Nanobody Substitutions Against a KTSC Domain-Containing Protein

Target, a KTSC domain-containing protein from Bacteria (possibly one domain of it): MKEIESYKLGKVQVTISETEKENKLLVECFDGEYKSDFMVSKYEYENYRRLMNQRITRAFSGESDGD
Binder, the starting nanobody of 123 residues: QVQLQESGGGLVQAGGSLRLSCTTSGLIFKDYIMSWFRQAPGEEREFVGAILVEDGVTDYADSVKGRFTISRDNAKNTFYLQMNSLKTEDTAVYYCAALELGSEGSDDDDIYWGQGTQVTVSS

Structure prediction before any mutation:
């Protein structure tokens, strides 16, 4: 897979890569202890960057779901 | 199946306000982004704004920041776009859309579109 972007969100290292699916990107996240990998649509990546990053932050908060 | 329907469009004078509604049904997934797009004749569909439903976090296109606000009904089946200080440049068909989050690697974009509602801003 070809890496297209890498950055930090607080302690979380985020790496975004192309996938075999033209519409999907792989988001790999690691905070030094826990890994979380998931797919996002290119649509989300191109149009919803702030909200995508909020989803990543939420995933590493564990207890921040406000139901 | 997911269905979205916009309403509330119409004719309004520049400087005026209008509130659009997006009524949802069949949304069985918990985590999604609700958004508004618009398209004027001969132009590509343009992002207007979005809300990350679980967190309530919003984002807006620079062209509408401070003038448009996305909100949600307490019943949770309807989202709104409050449009203030309207300009003739805001004339377009407005679409709401739902982007399912957390779905794994389908070939589809996991986005569902409404049919659109016309907003016309006259000078």
């Amino acid at each position: 897979m070809k890496e297209i972007e890498s950055y930090k969100l607080g302690k979380v290292q985020v790496t975004i890569s192309e996938t075999e699916k033209e519409n999907k990107l792989l988001v790999e996240c690691f905070d030094g202890e826990y890994k979380s990998d998931f797919m996002v649509s290119k649509y989300e990546y191109e149009n919803y960057r702030r909200l995508m990053n909020q989803r990543i932050t939420r995933a590493f908060s564990g207890e921040s779901d406000g139901d | 199946q997911v269905q979205l329907q916009e309403s509330g469009g119409g004719l309004v004078q520049a400087g005026g306000s209008l509130r659009l509604s997006c009524t949802t049904s069949g949304l069985i997934f918990k985590d999604y982004i609700m958004s508004w797009f618009r398209q004027a004749p001969g132009e590509e569909r343009e992002f207007v704004g979005a809300i990350l439903v679980e967190d309530g976090v919003t984002d807006y296109a620079d062209s509408v920041k401070g003038r448009f606000t996305i909100s949600r009904d307490n019943a949770k089946n309807t989202f709104y776009l409050q449009m203030n200080s309207l300009k003739t440049e805001d004339t377009a068909v407005y679409y709401c859309a739902a982007l399912e989050l957390g779905s794994e690697g389908s070939d589809d974009d996991d986005i569902y579109w409404g049919q659109g509602t016309q907003v016309t801003v006259s000078s």

Both chains are numbered sequentially from their first residue. The target's site is mostly helix, contributing Y43, E44, N47, Y48, R50, L51, Q54, R55 and R58. Strand residues K24, M39 and S41 and loop residues T19, E20, K21 and N23 complete it. The surface is thus rich in positive charge, with greasy and aromatic patches between.

In the starting binder, I33, S35, F37, F47, A50 and L99 gather around the target's Y48. L52 and V57 lie along the helix near L51, while D31, E54, D55 and D59 face its arginines. D110 pairs with the target's K24, and I111 and W113 rest on its Y43.

Every structure and every binding outcome below is computed; nothing has been measured. Each candidate is built on the running best, which at first is the starting binder. Try to guess each result from the substitutions before reading on.

1. The first candidate carries D31→G and I33→V in CDR1, D55→F in CDR2 and S106→K in CDR3. D31 and D55 both form salt bridges with the target's R58, I33 packs against its Y48 and L51, and S106 only grazes K21 and K24. The binder with these four substitutions is predicted to underperform the running best, which stays unchanged. The new pose is too uncertain to read contacts from. Losing two negative charges that face an arginine is a likely part of the cost.

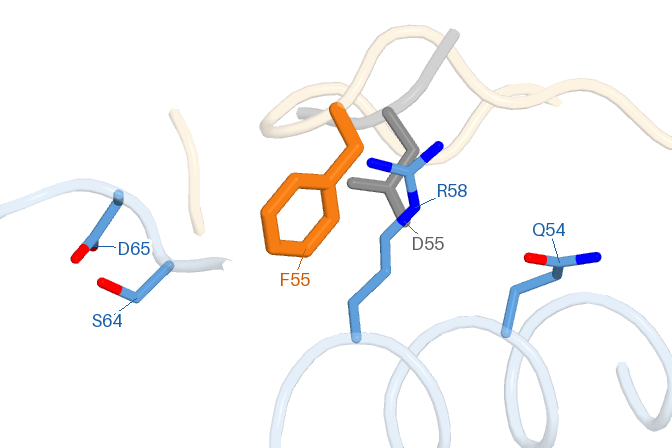
Close-up of D55→F near the target's Q54 and R58, with the old side chain in gray, the new one in orange and the target's residues in blue. Each close-up shows one of several predicted models, with close polar atoms joined by dashes; a bond that most other predictions lack is treated as absent in the text.

2. This candidate has a single substitution, L99→I in CDR3. L99 packs against the target's E44 and Y48. Predicted consequence of L99→I: weakened binding, so leucine stays. No reliable pose shows what I99 touches. The two side chains are equally greasy and nearly equal in size, so the likely difference is shape: isoleucine branches closer to the backbone.

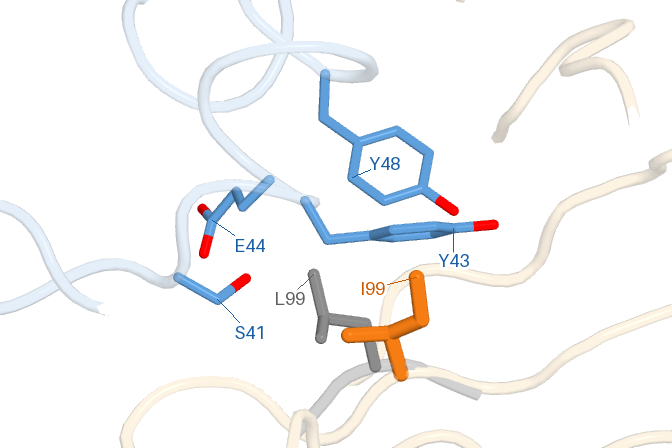
Close-up of L99→I beside the target's Y43, E44 and Y48.

3. Again one substitution, D108→L in CDR3. D108 makes only marginal contact with the target's K24. Under D108→L, the affinity of this binder is predicted to move downward, and the aspartate is kept. The new contacts cannot be read with confidence. Leucine removes a negative charge near a lysine, which probably matters even without a formed salt bridge.

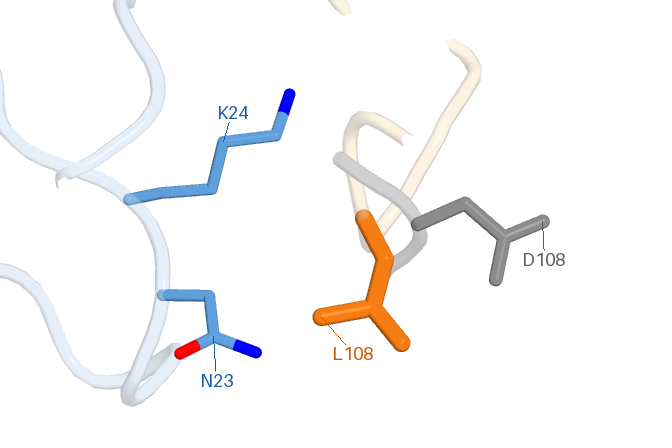
Close-up of D108→L near the target's N23 and K24.

4. Four substitutions come together: S35→A in CDR1, I51→R and D55→S in CDR2, and I111→W in CDR3. S35 hydrogen-bonds to the target's Y48 and packs on it, I51 lies at the edge of L51, D55 pairs with R58, and I111 packs on Y43. The model suggests that this set hinders recognition of the target; the running best stands. The pose is not dependable, so the blame cannot be divided. D55→S does remove a charge that suits R58, a plausible contributor.

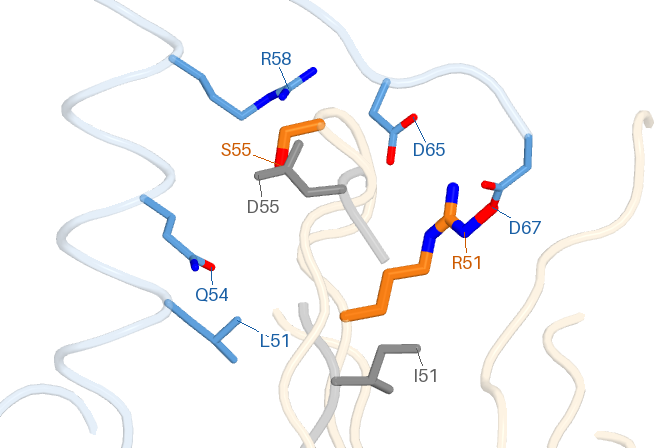
Close-up of D55→S and I51→R, with the target's L51, Q54 and R58 among the residues drawn.

5. The substitutions are K30→S in CDR1, D55→E and V57→I in CDR2, and D110→F in CDR3. K30 has no lasting contact with the target. D55 pairs with the target's R58, V57 packs on its L51 and Q54, and D110 pairs with its K24. Against the running best, this variant is predicted to tie on affinity, and none of its substitutions is carried forward. E55 now pairs with the target's R55 and makes a backbone hydrogen bond to R58, while I57 reaches L51, Q54, R55 and R58. F110 touches nothing steadily, and E54 loses its salt bridge with R58. Gains and losses may simply offset each other, with the acid at 55 retained.

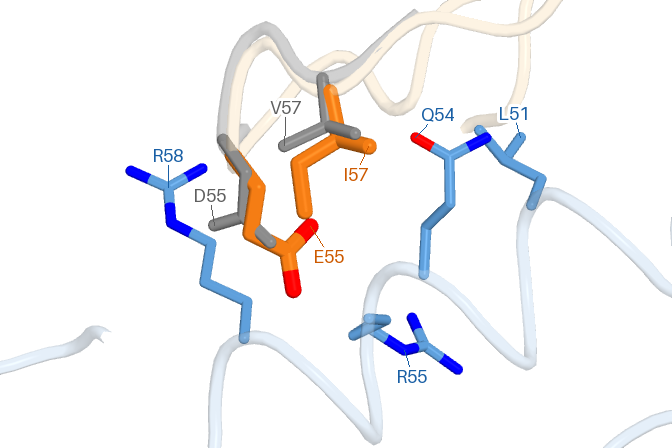
Close-up of V57→I and D55→E near the target's L51, Q54, R55 and R58, with the old binder laid onto the new pose.

6. This candidate combines K30→E and I33→M in CDR1, L52→Y in CDR2 and G105→K in CDR3. K30 is free of the target, I33 packs on the target's Y48 and L51, L52 packs on its L51 and R55, and G105 sits at the fringe of K21. The binder with this set is expected to underperform the running best, which is retained. Its interface cannot be resolved reliably. K105 would bring positive charge toward the target's K21, a possible source of repulsion.

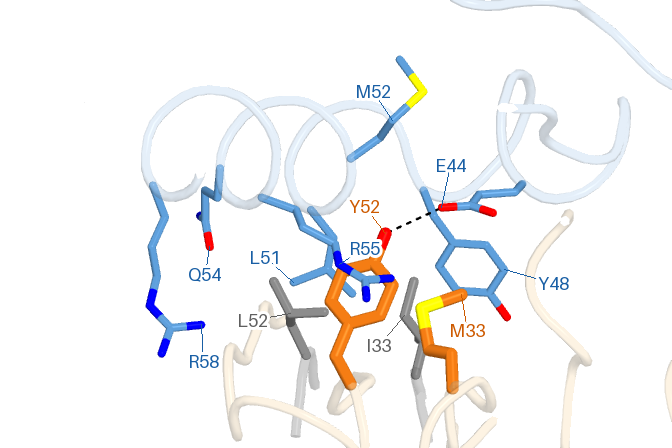
Close-up of L52→Y and I33→M, with the target's Y48, L51 and R55 among the residues drawn.

7. Here L52→G in CDR2 joins L101→F, D107→E and I111→W in CDR3. L52 packs on the target's L51 and R55, L101 on its R55 and I111 on its Y43; D107 comes only lightly near K21 and N23. Predicted consequence of the four: weakened binding. The running best is unchanged. The model offers no firm pose, but glycine has no side chain to replace the greasy contact made by L52, which likely hurts.

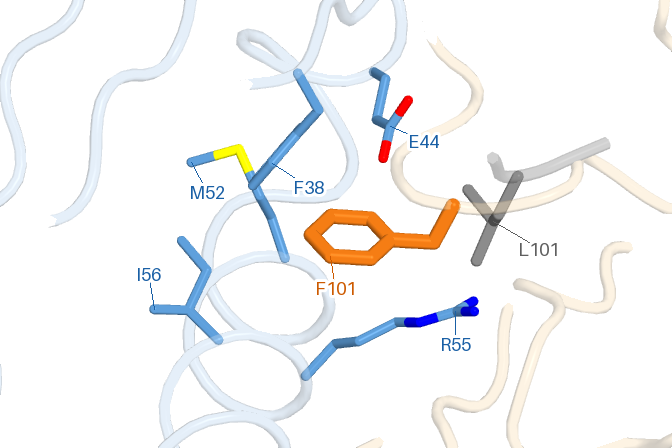
Close-up of L101→F, with the target's E44 and R55 among the residues drawn.

8. The substitutions are V57→L and T58→I in CDR2, with G102→S and G105→L in CDR3. V57 packs on the target's L51 and Q54. T58, G102 and G105 have only slight contact, with L51, R55 and K21 respectively. Under this set, the affinity of the binder is predicted to move upward, and all four substitutions are carried forward. L57 packs on the target's Q54 and R55, I58 makes a backbone hydrogen bond to Q54, and S102 hydrogen-bonds to K24 while packing on M39 and V40. L105 finds no steady partner. Elsewhere, D62 pairs with the target's R50, but E54 and D55 lose their salt bridges with R58. Serine's polar group, absent in glycine, may help at 102; the individual shares remain unknown.

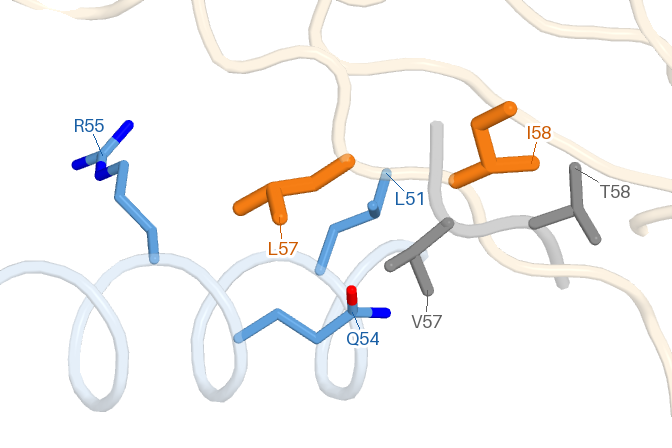
Close-up of V57→L and T58→I near the target's L51, Q54 and R55.

9. One substitution, E54→R in CDR2, reverses a charge. In the new running best, E54 no longer holds a steady contact with the target. The model suggests that E54→R enhances recognition of the target, so arginine is carried forward. Yet R54 also lacks a steady partner. The one reported gain is a backbone hydrogen bond from E104 to the target's K21. These contacts do not explain the improvement.

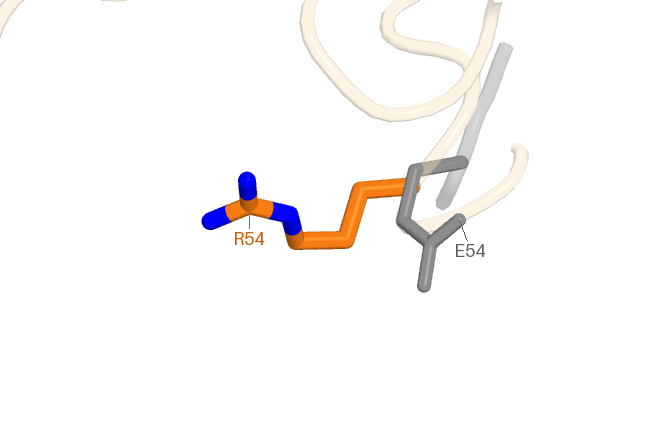
Close-up of E54→R, with no target residue close enough to be drawn.

10. I33→A in CDR1 is combined with L57→I, I58→M and D59→E in CDR2. I33 packs on the target's E44, Y48 and L51, L57 on its Q54, R55 and R58, and I58 makes a backbone hydrogen bond to Q54. D59 packs on R50 and L51 and pairs with R50. Against the running best, this variant is predicted to lose heavily on affinity, and nothing is kept. No trustworthy pose is available. Alanine offers much less greasy surface than isoleucine at 33, one probable cost among several.

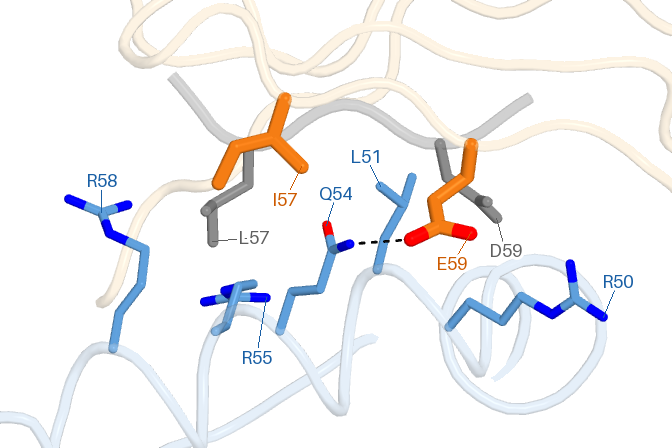
Close-up of D59→E and L57→I, with the target's R50, L51, Q54 and R55 among the residues drawn.

11. L52→F in CDR2 comes with L99→M, S106→R and D107→E in CDR3. L52 packs on the target's L51 and R55, and L99 on its Y43, E44 and Y48. S106 makes backbone hydrogen bonds to K21 and K24 and another hydrogen bond to K24; D107 only skirts K24. The binder with this set is predicted to underperform the running best, which remains in place. F52 keeps R55 but not L51, M99 keeps all of leucine's partners, and E107 stays marginal. R106 loses its contacts with both lysines, perhaps because like charges repel.

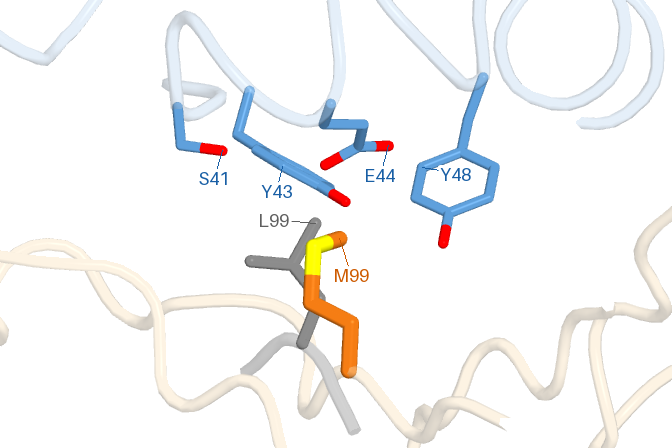
Close-up of L99→M near the target's S41, Y43, E44 and Y48.

12. The four substitutions are M34→L in CDR1 and L101→K, S106→N and I111→L in CDR3. M34 has no steady target contact, L101 is marginal to the target's R55, S106 hydrogen-bonds to K21 and K24, and I111 packs on Y43. Predicted consequence of the set: strengthened binding, and all four are carried forward. K101 forms a salt bridge with the target's E44, although it also sits near the like-charged R55. N106 hydrogen-bonds to K21 and packs on it, and L111 still packs on Y43. D31 and D55 now pair with the target's R55. The opposite charges of K101 and E44 offer a likely, but not isolated, reason.

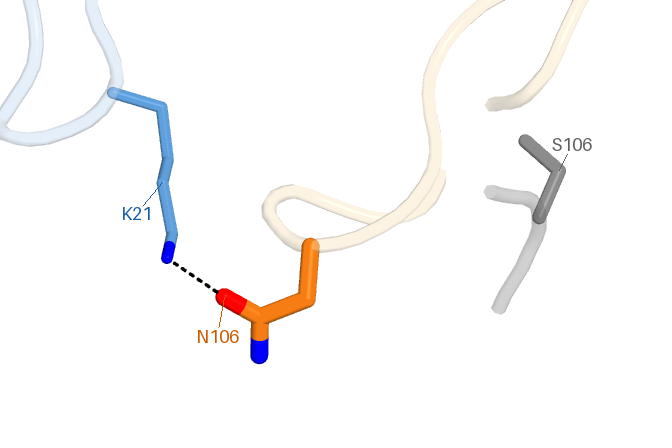
Close-up of S106→N near the target's K21, with the old binder laid onto the new pose.

13. L57→I in CDR2 joins E100→G, L105→I and N106→S in CDR3. L57 packs on the target's Q54, R55 and R58, and E100 touches nothing steadily. L105 now packs on T19, E20, K21 and M39, while N106 holds K21. Under this set, the affinity of the binder is predicted to fall sharply; the running best stays. I57 keeps its neighbors and adds L51, but I105 retains only a backbone hydrogen bond to K21, and S106 has slight contact. K101 also stops packing on the target's E44. Lost greasy packing at 105 is a reasonable suspect.

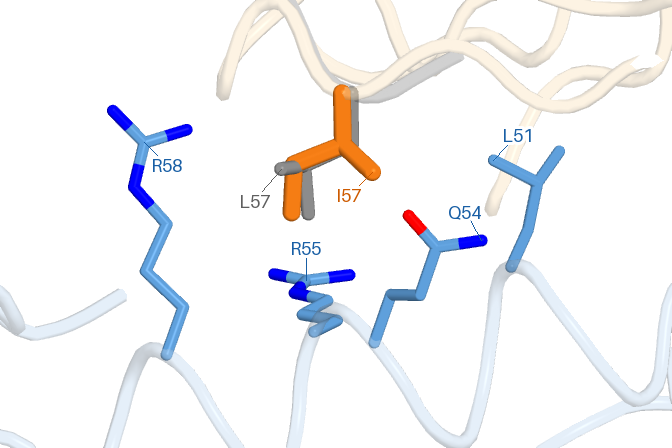
Close-up of L57→I near the target's L51, Q54, R55 and R58.

14. Two CDR1 substitutions, F29→S and K30→G, change residues with no steady target contact. The model suggests that the pair enhances recognition of the target, and both are carried forward. S29 and G30 remain clear of the target, and no contact changes elsewhere. The interface therefore gives no explanation, nor can the two effects be separated.

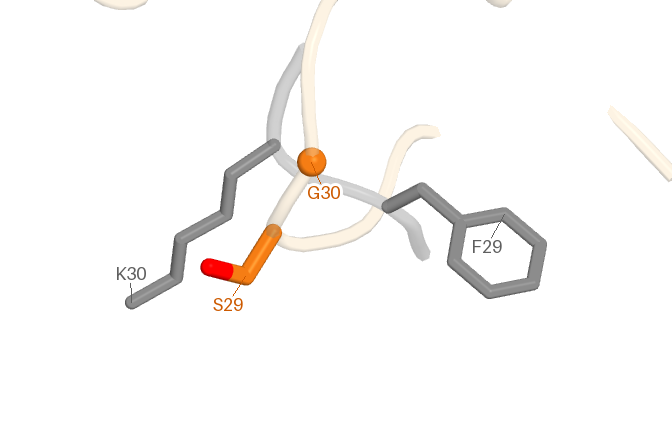
Close-up of F29→S and K30→G, with the old binder laid onto the new pose and no target residue close enough to be drawn.

15. D59→Y in CDR2 is combined with S102→A, L105→Y and L111→D in CDR3. D59 pairs with the target's R50 and packs on R50 and L51. S102 makes a backbone hydrogen bond to K24, L105 packs on T19, E20, K21, K24 and M39, and L111 packs on Y43. Against the running best, this variant is predicted to lose badly on affinity, so it is set aside. Its contacts cannot be assigned with confidence. At 111, a charged aspartate is a poor replacement for a greasy side chain against an aromatic ring, and probably contributes.

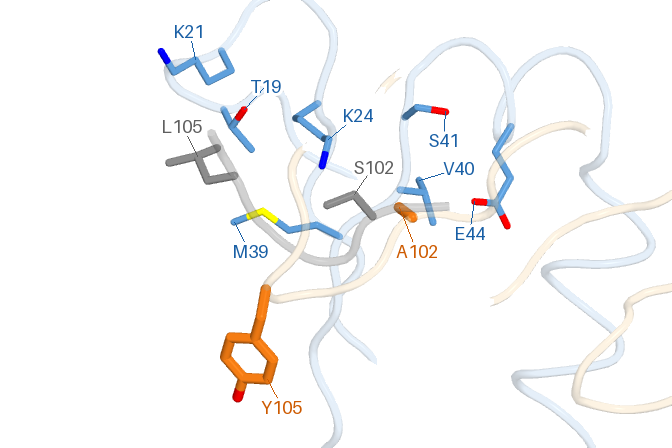
Close-up of L105→Y and S102→A, laid onto the earlier design's pose, with the target's T19, K21, K24 and M39 among the residues drawn.

16. I58→T in CDR2 comes with L99→F, L105→A and N106→D in CDR3. I58 makes a backbone hydrogen bond to the target's Q54, L99 packs on Y43, E44 and Y48, L105 spans T19 to K24 plus M39, and N106 hydrogen-bonds to K21. The binder with this set is predicted to underperform the running best, which is kept. T58 and F99 preserve their contacts, and D106 reaches K21 through its backbone. A105 only brushes K24 and M39, so its smaller greasy surface is the likeliest visible loss.

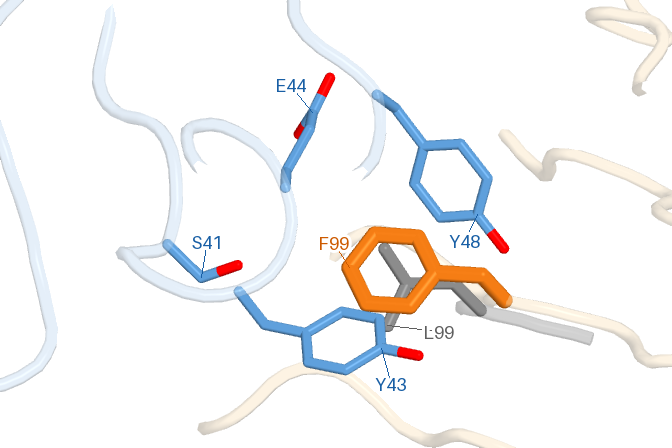
Close-up of L99→F near the target's S41, Y43, E44 and Y48.

17. A single substitution, D108→E in CDR3, keeps the negative charge on a longer side chain. D108 lies at the margin of the target's N23 and K24. Predicted consequence of D108→E: weakened binding, and aspartate stays. E108 remains marginal to K24. D107 gains a salt bridge with K21, but E104 loses its backbone hydrogen bond to K24 and L105 its packing on T19 and E20. Since charge is unchanged, the extra length is the probable problem.

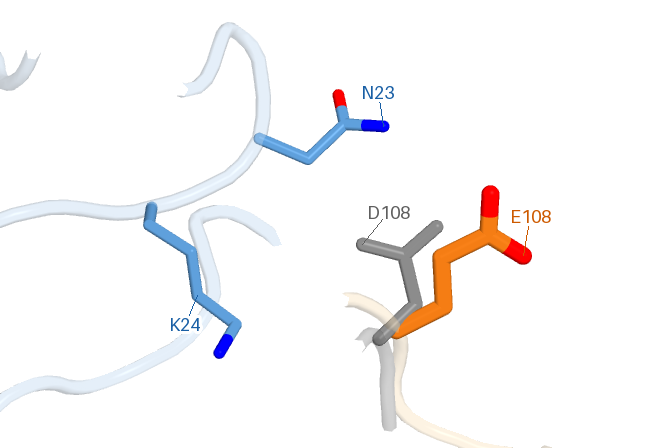
Close-up of D108→E near the target's N23 and K24.

18. The substitutions are L52→I, R54→A and D59→N in CDR2 and D109→S in CDR3. L52 packs on the target's L51 and R55, R54 lies near the like-charged R55, and D59 pairs with R50. D109 hydrogen-bonds to S41 and packs on it, though close to the like-charged E44. Under this set, the affinity of the binder is predicted to drop steeply, and the running best is unchanged. The pose is too doubtful to interpret. Asparagine lacks the charge that lets D59 pair with R50, a likely part of the loss.

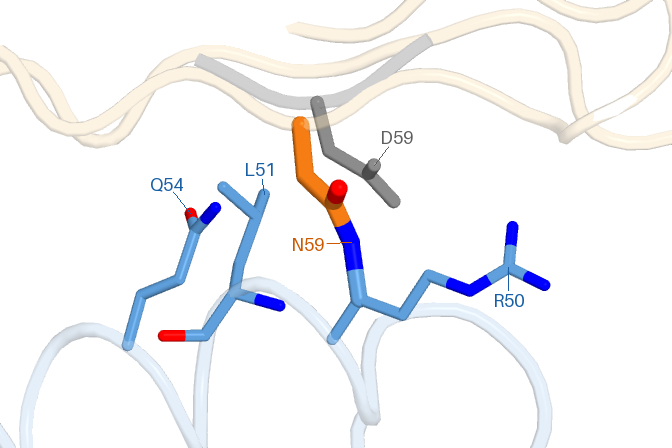
Close-up of D59→N near the target's R50, L51 and Q54.

The overall best is the binder from candidate 14, which combines the substitutions of candidates 8, 9, 12 and 14. It is predicted to bind far better than the starting binder, with a confidently modelled interface.

Final binder: QVQLQESGGGLVQAGGSLRLSCTTSGLISGDYILSWFRQAPGEEREFVGAILVRDGLIDYADSVKGRFTISRDNAKNTFYLQMNSLKTEDTAVYYCAALEKSSELNDDDDLYWGQGTQVTVSS

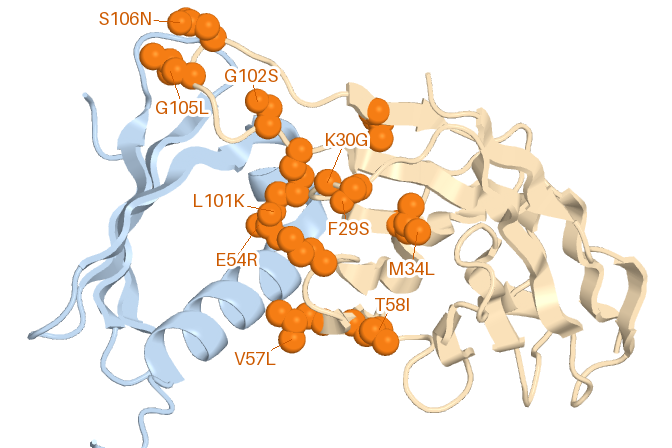
The whole final complex, with the target in pale blue, the binder in pale orange and the side chains that differ from the start as orange spheres.

What this target wants from a binder

The predictions favor a greasy center. I33, F37, F47, A50 and L99 surround the target's Y48, while L52 packs on its L51 and R55. L99 has the clearest support, since isoleucine alone is predicted to weaken binding there; methionine and phenylalanine fell only within mixed sets. Every replacement tried at 33 and 52 also sat in a losing set, which supports caution but not proof. At 111, leucine keeps the contact with the target's Y43, and both tryptophan and aspartate appeared only in losing sets.

Around that center, the predictions favor acids facing the target's arginines: D31 and D55 toward R55, and D59 and D62 toward R50. Position 55 may accept glutamate, which appeared in a tied set. D59 never changed without a large predicted loss, though always in company. At 108, aspartate is preferred over both leucine and glutamate, each tested alone, so charge and length both seem to count.

Along the target's K21 and K24, the predictions favor a leucine at 105, a small polar residue at 102 and asparagine at 106. Lysine or arginine at 105 or 106 is best avoided, as those versions all fell in losing sets. K101 is a useful exception to the preference for acids, because it meets the target's E44. R54 is favored on its own evidence, but its contacts do not say why; the same puzzle surrounds S29 and G30. Treat those three as predicted preferences, not as rules of chemistry.